User: The target is a bacterial orphan protein.

Target sequence: MDLYYVNNNSQTTGEHEVHKNGCNFMPSNKAELGMHSTCSSAVQKAKNIYPNVDGCKFCIPNCHTR

Starting nanobody, numbered sequentially along the chain: EVQLVESGGGLVQTGGSLRLSCTASGSIVRFSPMGWYRQVPGTQYELVAGIFEGGRIKYEDSVKGRFTISRDNAKNTLYLQMNSLKPEDTGMYYCAGMDEETYDESWGQGTQVTVSS

Advisor: All structures and binding effects here are computed estimates, which only experiments could confirm.

User: What does A96V/Y103G do in the nanobody's CDR3?

Advisor: The pair ranks worse than the starting design, which remains the baseline. It adds bulk at 96 and removes an aromatic ring at 103, but neither design has a reliable placement on the target, so contacts cannot explain the drop.

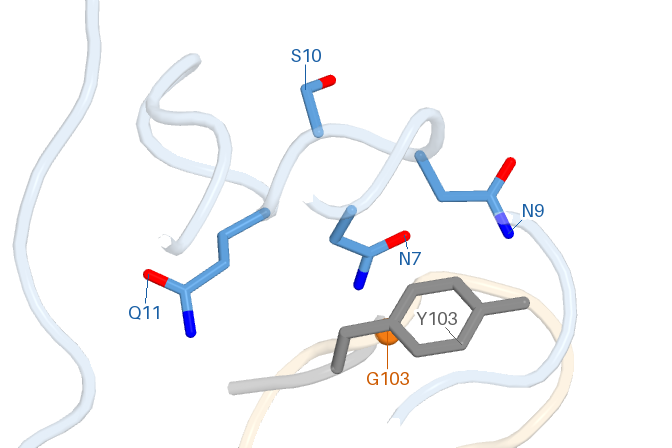
Y103G near target N7, N9, S10 and Q11, with the old side chain gray, the new one orange and target residues blue. Only one of the repeated predictions is pictured each time, with dashes for its possible hydrogen bonds; the description keeps to bonds found in a majority of the models.

User: What about P33R/Y103W?

Advisor: It ranks about the same and is not kept. With a positive charge in CDR1 and a larger ring in CDR3, the binding mode is still uncertain.

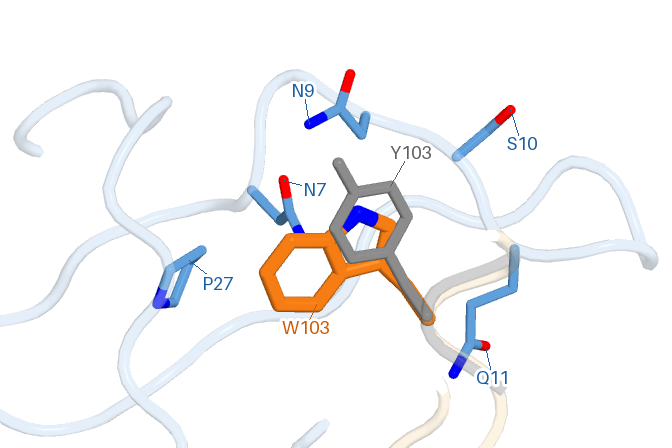
Y103W near target N7, N9, S10, Q11 and P27.

User: And F52L, in CDR2?

Advisor: Predicted binding is essentially unchanged, and F52 stays. Trading the ring for a branched hydrophobic side chain leaves the docking unresolved.

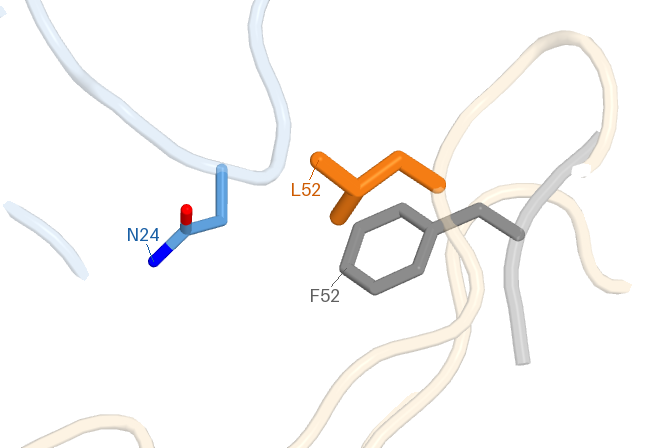
F52L near target N24.

User: How does P33T/E105H fare?

Advisor: It is expected to hurt. CDR1 loses a rigid proline and CDR3 a negative charge, but without a trustworthy placement or separate trials, neither edit can be blamed.

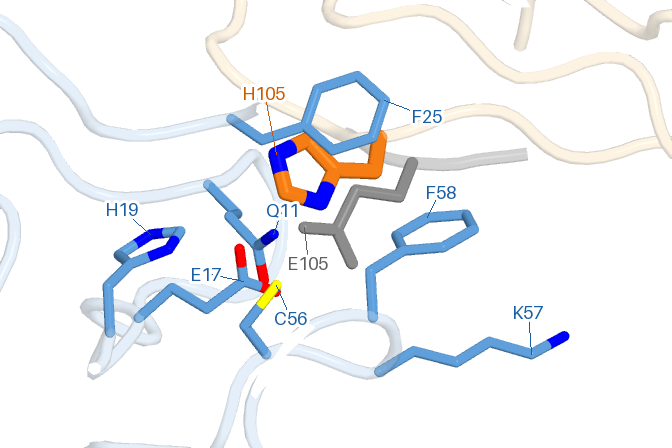
E105H near target Q11, E17, H19, F25, C56, K57 and F58.

User: What happens with T102V/Y103T?

Advisor: This design is inferior by the score. Both CDR3 positions now hold small branched side chains, and there are still no dependable contacts to interpret.

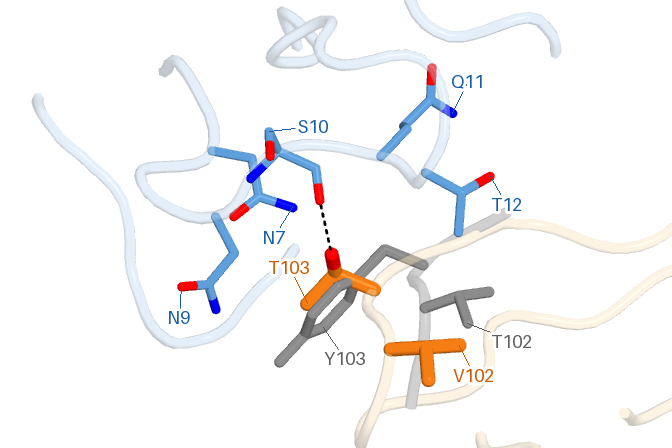
T102V/Y103T near target N7, N9, S10, Q11 and T12.

User: What does D104L do?

Advisor: It is predicted to diminish binding, so the starting design is still the baseline. Replacing this CDR3 acid with a hydrophobic side chain does not settle where the nanobody sits.

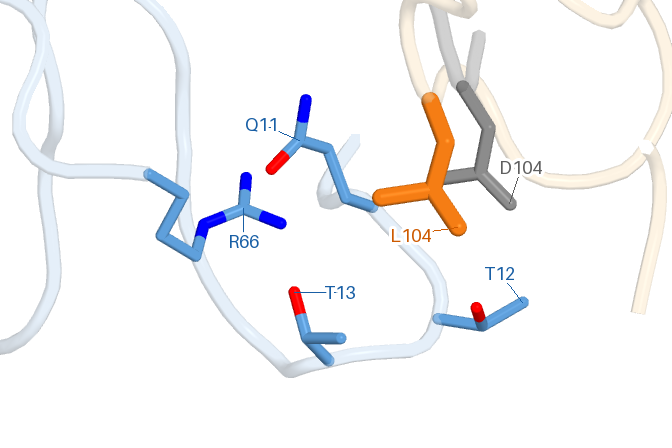
D104L near target Q11, T12, T13 and R66.

User: And P33K/D104L?

Advisor: That is expected to be a far stronger binder and becomes the baseline. A well-defined complex appears, with the nanobody's K33 lying against target F25 and its L104 against target T12. Lysine's long hydrocarbon stem can cover an aromatic ring, while leucine suits threonine's methyl group. Since D104L alone ranks worse, P33K makes the difference between those two designs, though it may still need the leucine.

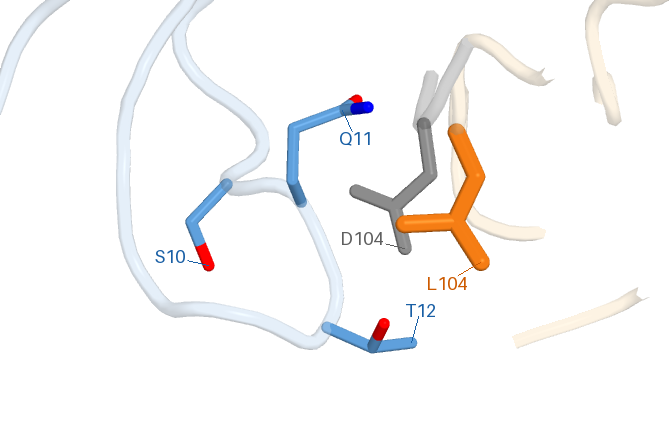
D104L near target S10, Q11 and T12, with the old binder overlaid on the new pose.

User: From there, what does G35P/G97N do?

Advisor: It ranks far worse, and the placement becomes uncertain again. In the baseline, G35 in CDR1 and G97 in CDR3 both graze target F25. Larger residues might crowd that ring, or proline might distort the backbone, but the two edits cannot be separated here.

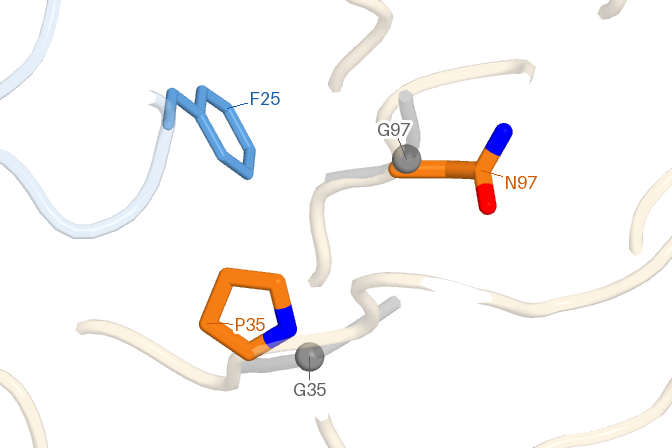
G35P/G97N near target F25.

User: What about M34H, in CDR1?

Advisor: It is predicted to boost binding and joins the baseline. Methionine and the more polar histidine both make only glancing contact with target F25, so the contacts do not explain the gain.

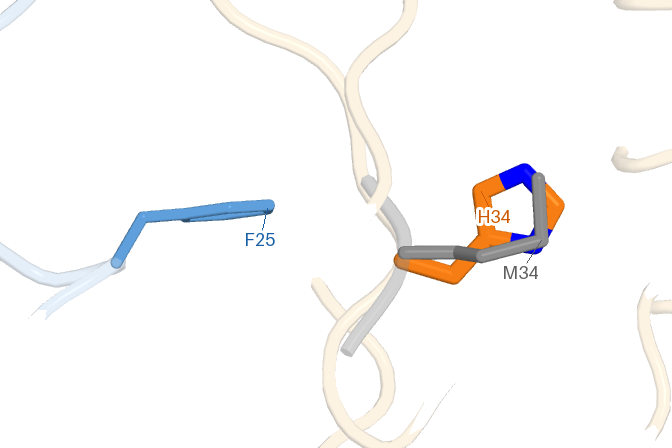
M34H near target F25.

User: How does Y103G do on this baseline?

Advisor: It is superior by the score and is carried forward. The tyrosine rests against target P27, S28 and N29, and its backbone hydrogen-bonds to target N7. Glycine gives up the side-chain contacts but keeps that bond, and the nanobody's L104 gains contact with target Q11. A more flexible CDR3 may settle better here. The same edit ranks worse alongside A96V in the starting design, so its value may depend on the rest of the sequence.

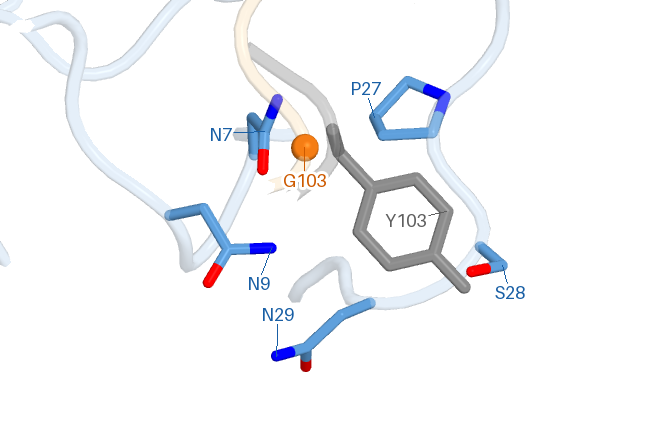
Y103G near target N7, N9, P27, S28 and N29.

User: What is the effect of G97D?

Advisor: This is expected to be a weaker binder, so G97 stays. Aspartate, like glycine, only brushes target F25. Elsewhere, the nanobody's E100 gains a hydrogen bond to target S28, while the G103 backbone bonds to target Q11 and E105 leans on it too. However, the nanobody's M98 loses contact with target M26. That loss, or a charge beside a hydrophobic ring, may outweigh the additions.

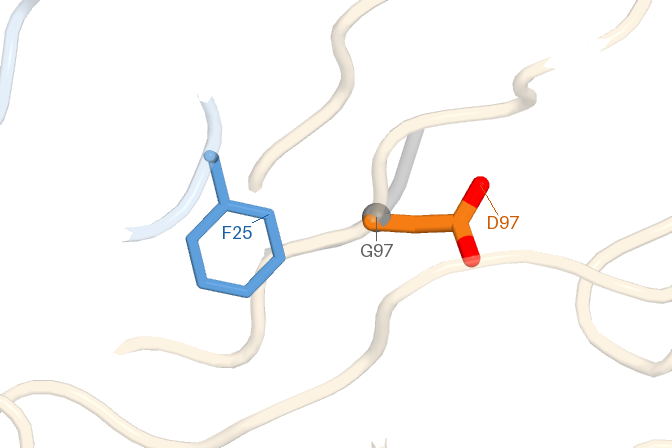
G97D near target F25.

User: And K33Q?

Advisor: It is predicted to diminish binding sharply and is dropped. The baseline's K33 both lies against target F25 and hydrogen-bonds to the backbone of target M26. With the shorter, neutral glutamine, the complex is no longer well defined, suggesting that lysine's reach or charge helps anchor it.

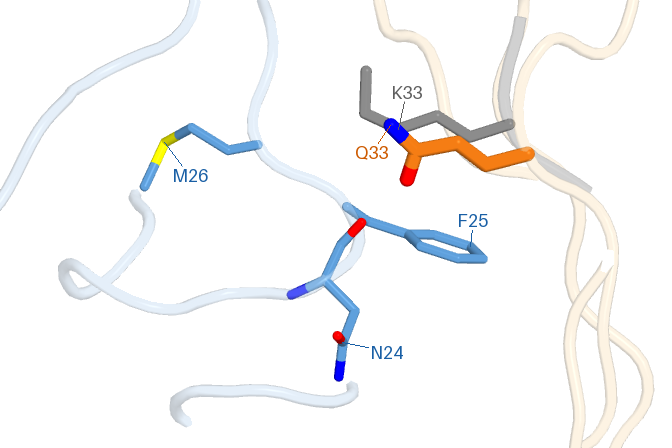
K33Q near target N24, F25 and M26.

User: What does T102R/G103T do?

Advisor: The pair ranks worse and is not kept. The nanobody shifts, losing the backbone hydrogen bonds from position 102 to target N9 and from 103 to target N7. R102 instead lies along target S10, Q11 and T12, and T103 bonds to target Q11 and E17. The nanobody's E101 backbone takes over the bond to N7, and its E105 meets target K57 and F58.

Meanwhile, its F52 loses target F25, and its L104 loses target Q11 and T12. The new arrangement seems not to repay those losses, though neither edit can be singled out.

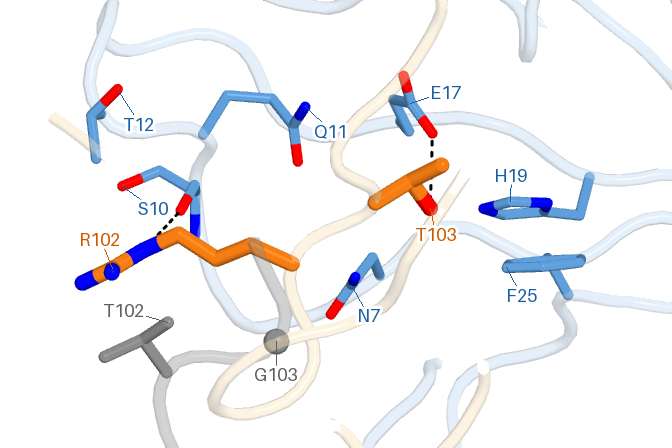
T102R/G103T near target N7, S10, Q11, T12, E17, H19 and F25, with the old binder overlaid on the new pose.

User: What about D99S, in CDR3?

Advisor: It ranks level with the baseline, which keeps D99. Neither residue makes a lasting contact with the target. The nanobody's E100 gains hydrogen bonds to target S28, and its G103 backbone gains one to target Q11, with no evident benefit.

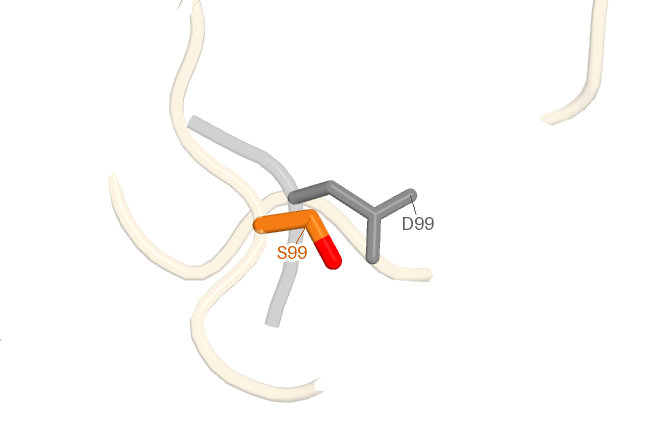
D99S, with no target residue close enough to be drawn.

User: How does K33G fare?

Advisor: It is expected to be a much weaker binder and is discarded. Glycine only skims target F25 and loses the bond to the target's M26 backbone. Farther away, the nanobody's K58 loses its hydrogen bond to target N24, and its E105 loses both a bond to target N7 and contact with target E17. Lysine may therefore help position the wider interface.

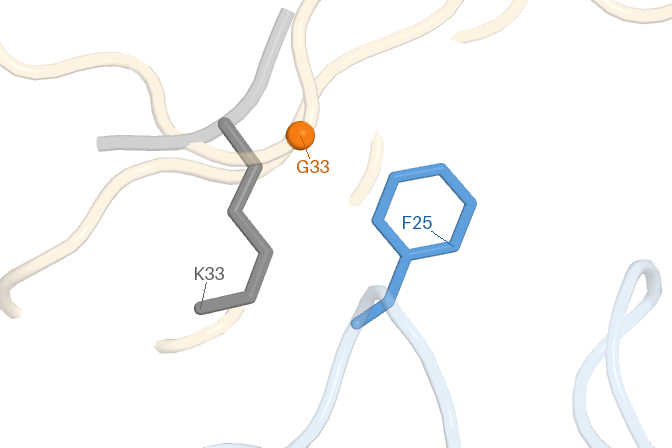
K33G near target F25, with the old binder overlaid on the new pose.

User: And K33R?

Advisor: It ranks far worse, so K33 stays. Arginine retains the positive charge, the contact with target F25 and the bond to the target's M26 backbone, and it adds a bond to the target's N24 backbone. Yet the nanobody's F52 loses contact with F25. Arginine's broad, flat tip may disturb the fit around that ring, although the contacts only partly explain so large a drop.

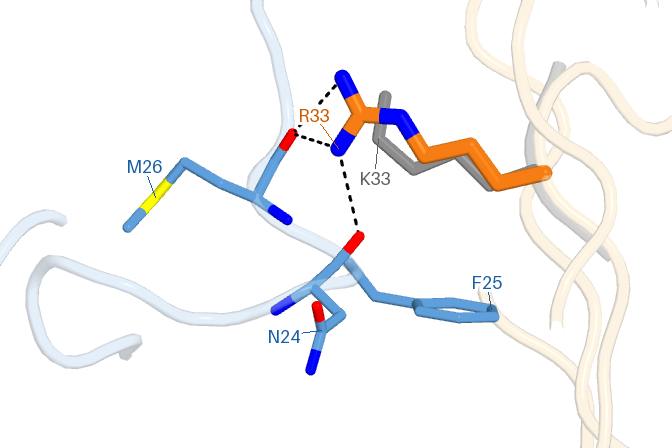
K33R near target N24, F25 and M26.

User: Which design is best overall, and what does this target want from a binder?

Advisor: The best carries P33K/M34H/Y103G/D104L. It ranks far better than the start and has a confidently predicted interface.

Final sequence: EVQLVESGGGLVQTGGSLRLSCTASGSIVRFSKHGWYRQVPGTQYELVAGIFEGGRIKYEDSVKGRFTISRDNAKNTLYLQMNSLKPEDTGMYYCAGMDEETGLESWGQGTQVTVSS

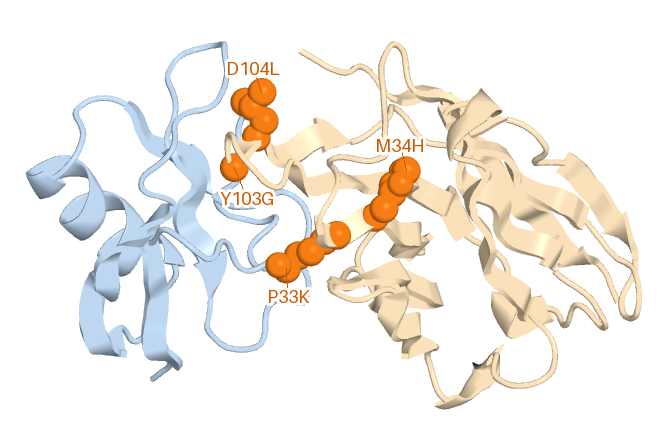
The whole final complex, with the target pale blue, the binder pale orange and side chains that differ from the start as orange spheres.

The predictions favor enclosing target F25 with nonpolar surface, supplied by the nanobody's K33, Y37, F52, A96 and M98. Position 33 favors lysine in particular, with a stem to cover the ring and a tip to bond to the target's M26 backbone. Histidine is preferred to methionine at 34, for unclear reasons.

Target K57 and F58 form a second patch, covered by the nanobody's framework aromatics Y45, Y94 and W107. Target N24 meets the nanobody's L47 and F52 and hydrogen-bonds to its K58. Most of these nanobody positions are not varied, so their roles rest on the modelled structure alone.

In CDR3, the predictions favor T102 and a flexible G103, whose backbones bond to target N9 and N7, followed by a hydrophobic L104 against target Q11 and T12. The nanobody's E105 bonds to target N7, H19 and Q11, despite sitting close to the like charge of target E17.

The predictions argue against replacing K33 with glutamine, glycine or even arginine, and against G97D, G35P/G97N and T102R/G103T. Extra hydrogen bonds do not lift the ranking in the trials where hydrophobic contacts around target F25 and M26 are lost.